# Redesigning a nanobody against DnaK

DnaK is the bacterial Hsp70 chaperone, and the target here is a fragment of it. The site is a largely acidic surface, spanning the strands and loops around residues 42–47 and 83–86 and the neighbouring helices.

Target sequence: MAAIIGIDLGTTRSAVAHIKDGEPEIIENSEGERVTPSIVAFDDGERLVGKPAKNQMVTNEENTVKSIKRHMGEDYTVTLEGEEYTPQEISSMILQKLKQDAEDKIGEEVTKAVITVPAHFDDTQRQATKDAGEIAGLEVERILNEPTAASFFSIRIR

Starting nanobody: EVQLVESGGGLVEAGGSLRLSCVASGLTYSRFAMAWFRQVPGQEREFVSHISRSGDKTYYADSVKGRFTISRDNAKNAMYLQMNELKPDDTAVYYCAADLGPPKSVDNPSKYNFWGQGTQVTVSS

The predicted pose of the binder on its target:
């Protein structure tokens, strides 16, 4: 039985849900929270995502990335510990944490996802989002427009 | 779809050599650091070797250092493991793996998002 997750990959916060019988059930992350800050940091060769990344960003600004969704689809890179990363690569690190948190809670491997994007995202931005999912080890079944997904995620995340 | 495919495994006598290959598809291969792990049934995957995106940094488990050499050819989307002076203790299924970074903690299998299906290496005495 293949587990499917739904992901709201937001500019400041992200969330993941287990899709069961077509209904999302929000998954708490490894910190016991329903949302994960959309922040990635490298600290002396360790990858930090979410709350751990947020907690150290003041002392590690040069190797901390926030709000990467604003650059999806752009010819843009950030430098973390001397290496350049694209927006879809940084986003994939957030997706990897959401995937791992989901696997830990569900107790089985997760390979498939639906991901939300703003309705106004163009084809390049949608492709970058799909690429981020693939880089994270997810088969992206669908890209959903946020107005549709917001009625599910916003209500159920609260 | 991202795929990693290993080849080059087989049966070899102790003291012999094998060269493993891992060919990647569905990735921008040059964007990934690559690694080899191995596994004996009933045991956890064991780190073997790691190579950075550019190939300028390599890491080896103590048990294989001096005998194994990792390399990569970004033009062919391929990574290799040259295994010399093979011992029966090297018998395992060998897996290639890929990750974007950062470069530390390379020996932790949880770091890697992409894995091959494995190729069997059997070293007889």
């Amino acid at each position: 039985m293949a587990a499917i997750i739904g992901i709201d990959l937001g500019t400041t916060r992200s969330a993941v849900a287990h899709i069961k019988d077509g209904e999302p059930e929000i998954i708490e992350n490894s910190e016991g929270e329903r949302v994960t800050p959309s922040i990635v940091a490298f600290d002396d060769g360790e990858r930090l995502v979410g709350k751990p990344a947020k907690n150290q960003m003041v002392t590690n600004e040069e190797n901390t990335v926030k709000s990467i969704k604003r650059h999806m689809g752009e010819d843009y890179t950030v430098t973390l510990e001397g290496e350049e990363y694209t927006p879809q690569e940084i986003s994939s690190m957030i997706l990897q944490k959401l995937k791992q948190d989901a696997e830990d809670k569900i107790g089985e491997e997760v390979t498939k996802a639906v991901i939300t994007v703003p309705a106004h995202f163009d084809d390049t931005q949608r492709q970058a989002t799909k690429d981020a999912g693939e880089i994270a080890g997810l088969e992206v079944e669908r890209i959903l427009n946020e107005p549709t997904a917001a009625s599910f995620f916003s209500i159920r995340i609260r | 779809e991202v795929q990693l495919v290993e080849s080059g495994g087989g049966l070899v006598e102790a003291g012999g050599s094998l060269r493993l290959s891992c060919v990647a598809s569905g990735l921008t291969y040059s964007r990934f650091a690559m690694a080899w792990f191995r596994q004996v049934p009933g045991q956890e995957r064991e780190f073997v070797s790691h190579i950075s995106r550019s190939g300028d940094k390599t890491y080896y488990a103590d048990s294989v250092k001096g005998r194994f050499t990792i390399s990569r050819d970004n033009a062919k989307n391929a990574m290799y493991l040259q295994m010399n002076e093979l011992k029966p203790d090297d018998t395992a299924v060998y897996y290639c793996a890929a990750d974007l970074g950062p470069p530390k903690s390379v020996d932790n299998p949880s770091k890697y998002n992409f894995w091959g299906q494995g190729t069997q290496v059997t070293v007889s005495s």

Numbering runs sequentially along each chain, without an antibody scheme. Every structure and binding effect here is computed, not measured. Each trial changes the parent sequence, the best nanobody so far.

## D99I and L100Y

What happens with D to I at position 99 and L to Y at position 100? The predicted loss is large. In the parent sequence, CDR3's D99 forms a salt bridge with the target's R47, while L100 rests against its E89, M93 and I135. Isoleucine cannot pair with a charge and tyrosine may be too bulky, but the variant has no reliable pose to check.

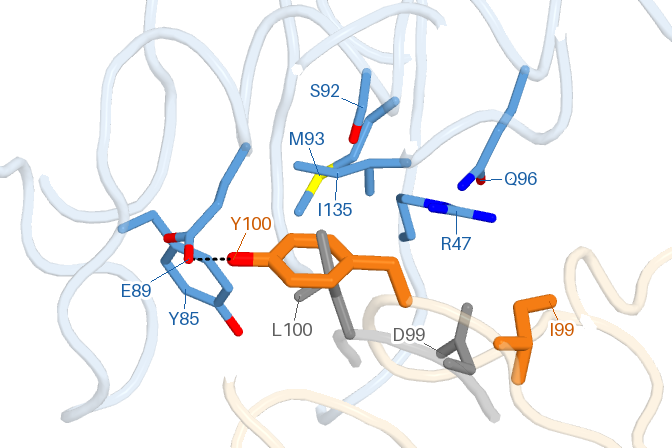
D99I and L100Y near the target's R47, E89, M93 and I135, with old side chains gray, new ones orange and target residues blue. Here and below, any dashes link polar atoms that lie close in one sampled model; the text goes by what most predictions agree on, which may be fewer bonds.

## S110R

How does S to R at position 110 fare? It is predicted to improve binding. This CDR3 serine has no steady contact, whereas arginine lies along the target's Q100 and forms salt bridges with E103 and D104. A long, positive side chain appears to suit that acidic helix. R110 joins the parent sequence.

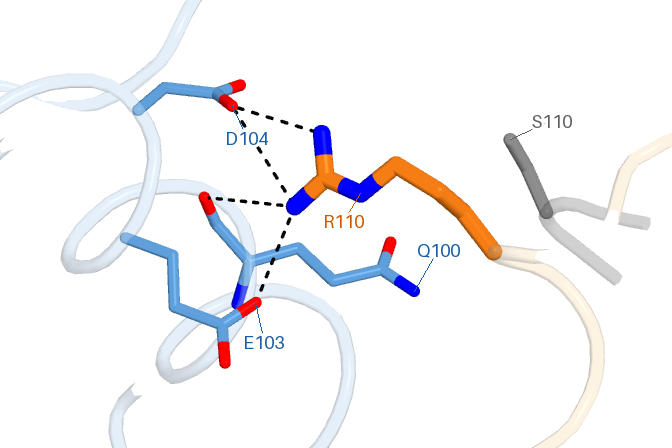
S110R beside the target's Q100, E103 and D104.

## P102G and P103Y

What about P to G at position 102 with P to Y at position 103? The modelled interaction gets stronger. Glycine gives up most of proline's packing against the target's F42 and G45–R47, but Y103 adds packing and hydrogen bonds at D44 and a backbone bond with G45. Losing both prolines may let CDR3 settle against this turn. The changes carry forward together, their shares unknown.

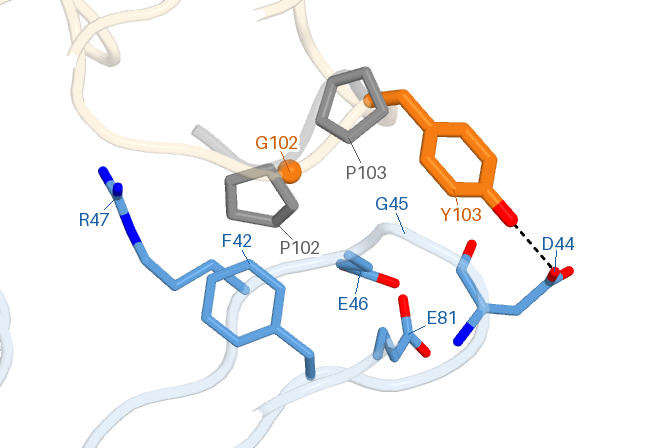
P102G and P103Y near the target's F42, D44, G45 and R47.

## R53D and G101L

Where do R to D at position 53 and G to L at position 101 lead? The design ranks far worse, with no trustworthy pose. CDR2's R53 normally pairs with the target's E83, which would probably repel aspartate. Leucine might also crowd the spot where G101's backbone bonds to the target's R47.

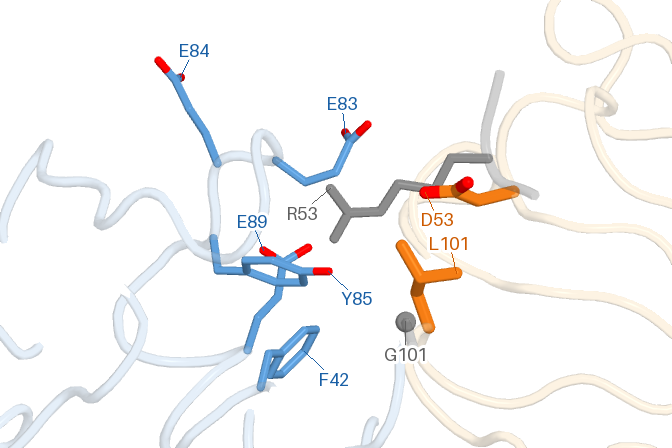
R53D and G101L near the target's F42, E83, Y85 and E89.

## F32W and V106A

What follows from F to W at position 32 and V to A at position 106? Together they bring a predicted gain, and both are kept. Either CDR1 ring sits against the target's I135, and neither residue at 106 makes steady contact. Tryptophan may cover the hydrophobic I135 better, but the contacts do not clearly explain the result.

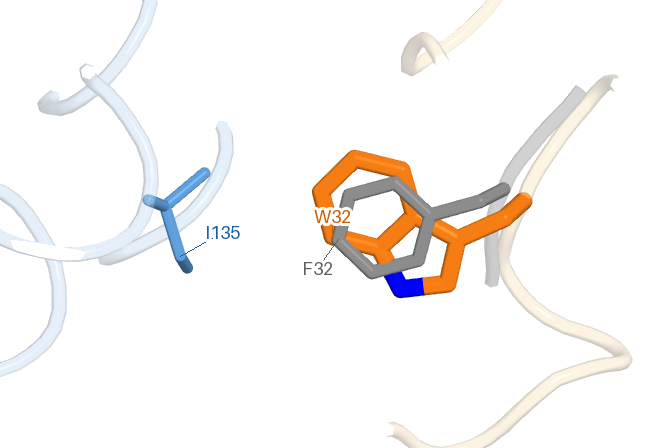
F32W beside the target's I135.

## K111F

What does K to F at position 111 do? It is expected to hurt. Phenylalanine packs against the target's R47 and removes a close approach of positive charges, which looks attractive. However, the nanobody's R110 loses its backbone bond to the target's Q96, so the ring may disturb this stretch of CDR3.

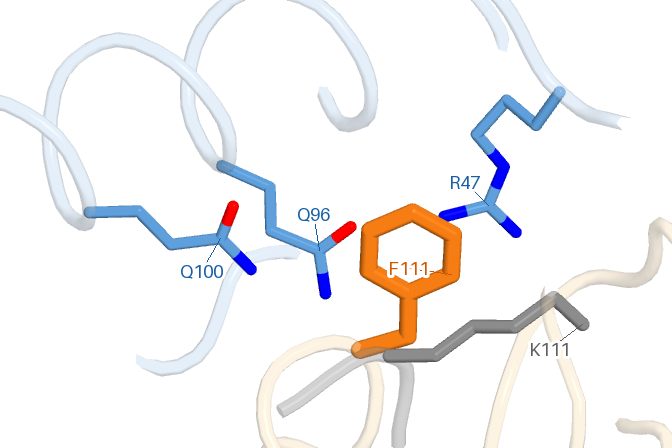
K111F near the target's R47, Q96 and Q100.

## R53L and G102W

How do R to L at position 53 and G to W at position 102 perform? The modelled interaction gets much weaker. Leucine still lies against the target's E83 and Y85 but loses arginine's salt bridge and its bond to E84's backbone. W102 leans on the target's R47, and the pose shifts, rearranging CDR3's backbone bonds. Lost charge, added bulk or both could be responsible.

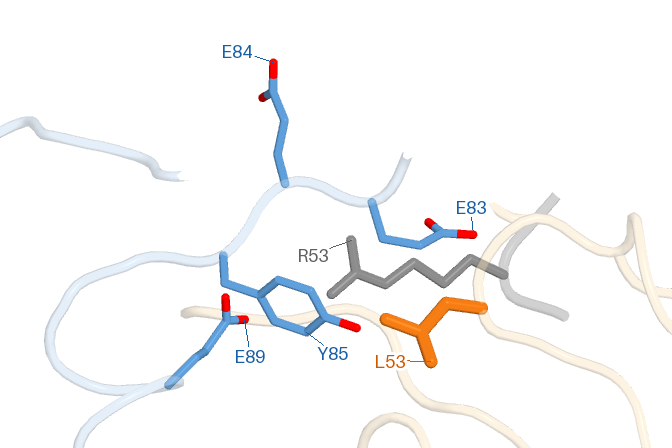
R53L near the target's E83, E84, Y85 and E89.

## Y103W

Does Y to W at position 103 make a difference? The ranking is essentially unchanged, so tyrosine stays. Tryptophan loses the hydrogen bonds to the target's D44 but keeps the packing on D44 and G45 and the backbone bond with G45. Covering the turn seems to matter more than tyrosine's hydroxyl.

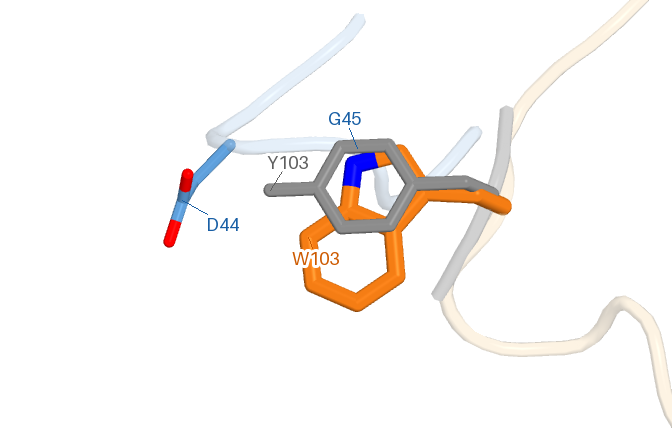
Y103W against the target's D44 and G45.

## R31K and K104Y

What comes of R to K at position 31 and K to Y at position 104? They are predicted to impair binding severely. CDR1's K31 keeps arginine's links to the target's E84 and E89. Y104, however, abandons lysine's salt bridge with the target's D44 and lands by Q100 and E103. In this shifted pose, the nanobody's R53 also leaves the target's E83. K104 may help position the loop, though it is not tested alone.

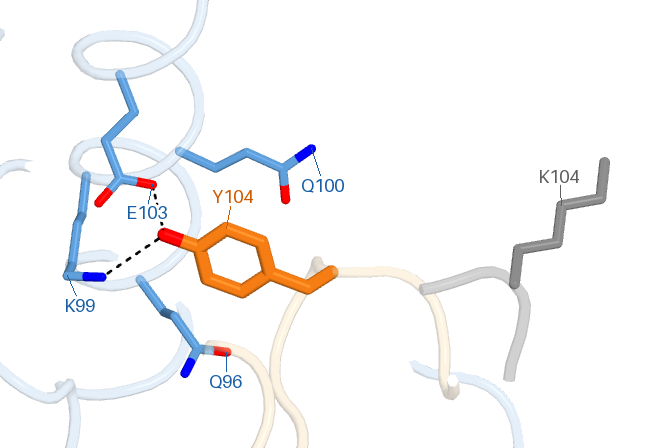
K104Y near the target's Q96, K99, Q100 and E103, with the old binder laid onto the new pose.

## R53N and N113L

And R to N at position 53 with N to L at position 113? The pair ranks much worse. N53 hydrogen-bonds to the target's E83 but lacks the salt bridge and the bond to E84. In CDR3, L113 trades a bond to the target's I135 backbone for packing on Q96, I135 and A136. The new contacts apparently fail to replace the old ones.

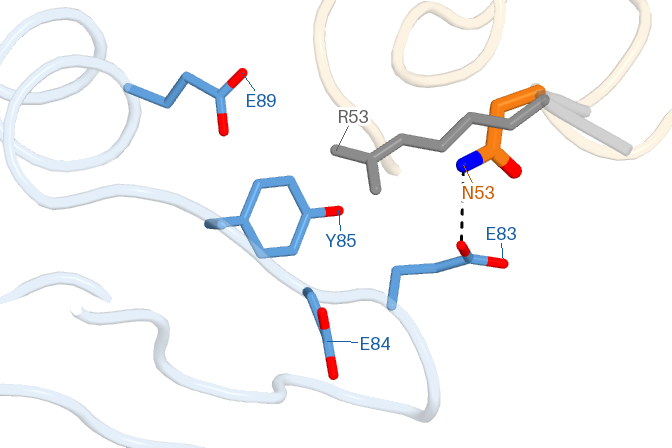
R53N near the target's E83, E84, Y85 and E89.

## G102A and F114Y

What is the effect of G to A at position 102 and F to Y at position 114? Binding is predicted to weaken. Either ring at 114 only grazes the target. A102 adds packing on the target's F42 and R47, but the flanking G101 and Y103 lose hydrogen bonds to R47 and D44, respectively. Even a methyl group may nudge the loop.

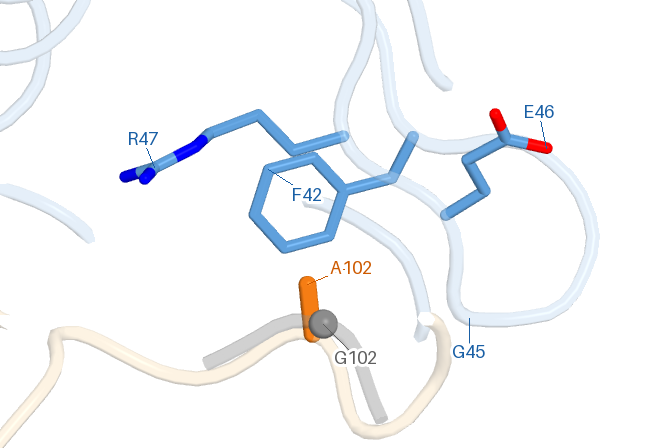
G102A near the target's F42, G45, E46 and R47.

## G102S and R110M

How about G to S at position 102 and R to M at position 110? The predicted loss is steep. S102 bonds to the target's G45 backbone, yet its neighbours lose the same bonds as with alanine. Methionine is long but uncharged, and merely brushes the target's Q100, without salt bridges to E103 and D104. Both changes plausibly contribute.

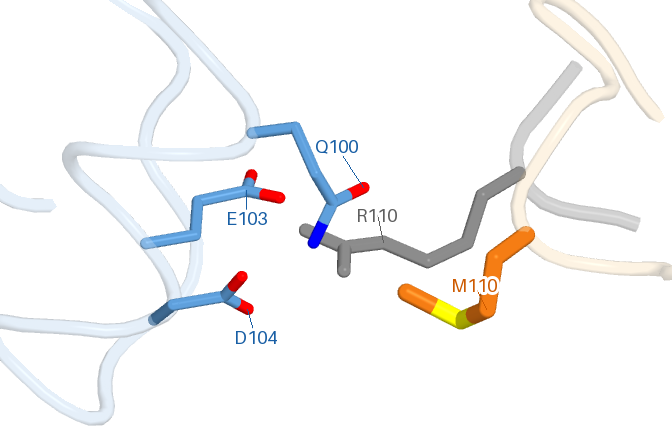
R110M beside the target's Q100, E103 and D104.

## R110S

What if the only change is R to S at position 110? The modelled interaction becomes far weaker. Serine hardly reaches the target's Q96 and Q100, and both salt bridges vanish. This isolates arginine's contribution, which probably combines reach with charge.

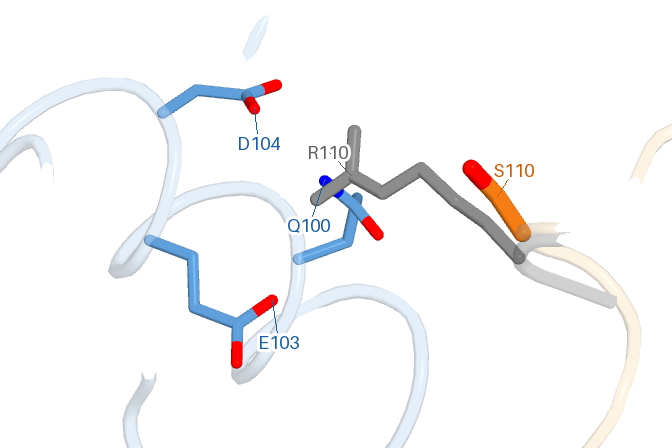
R110S beside the target's Q100, E103 and D104.

## Y112W

How does Y to W at position 112 compare? It ranks worse. Tyrosine only skims the target's Q96, and tryptophan has no steady contact. Other contacts reshuffle, with the nanobody's L100 and R110 losing backbone bonds to the target's Y85 and Q96. The effect may be indirect, through CDR3's shape.

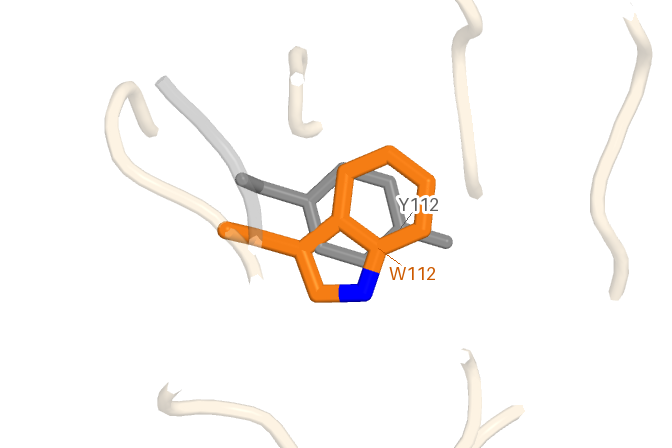
Y112W, with no target residue close enough to draw.

## Y103T

What does Y to T at position 103 bring? This change is expected to hurt. Threonine keeps the backbone bond with the target's G45 but loses the packing and the hydrogen bonds to D44. Since tryptophan does without those bonds, the missing ring is the likelier cause.

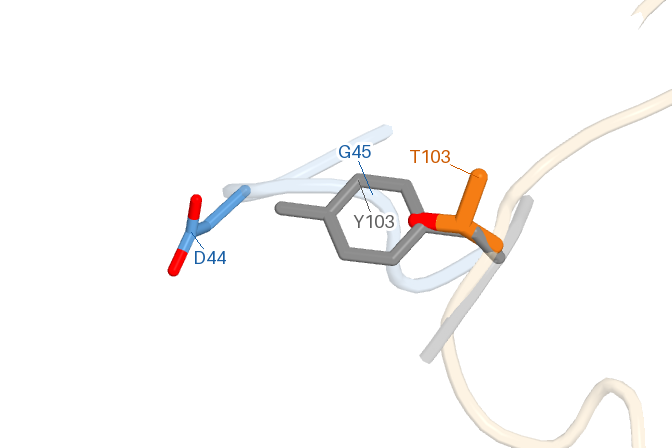
Y103T beside the target's D44 and G45.

## The resulting design

The best design carries F32W, P102G, P103Y, V106A and S110R. It ranks far better than the start, and its predicted interface is confident.

Final sequence: EVQLVESGGGLVEAGGSLRLSCVASGLTYSRWAMAWFRQVPGQEREFVSHISRSGDKTYYADSVKGRFTISRDNAKNAMYLQMNELKPDDTAVYYCAADLGGYKSADNPRKYNFWGQGTQVTVSS

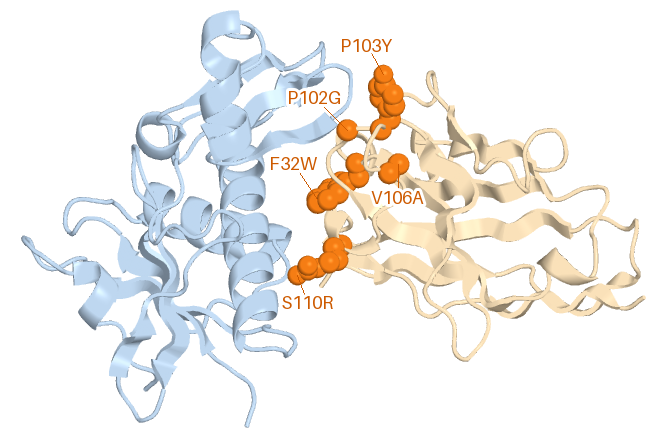
The whole final complex, with the target pale blue, the binder pale orange and side chains that differ from the start as orange spheres.

## What this target wants

The predictions favor positive side chains facing the target's acidic groups. The clearest case is the nanobody's R110, reaching E103 and D104. Its R53, K104 and R31 pair with the target's E83, D44 and E89, though their support comes only from paired changes.

They also favor an aromatic residue at nanobody position 103 over the target's D44–G45 turn and, more tentatively, glycine at 102. The nanobody's L100 and W32 supply hydrophobic contact with the target's M93 and I135.

The models argue against removing the salt bridges, shrinking 103 or adding bulk at 102. They also favor leaving K111 and Y112 in place, since replacing either costs backbone bonds elsewhere in CDR3.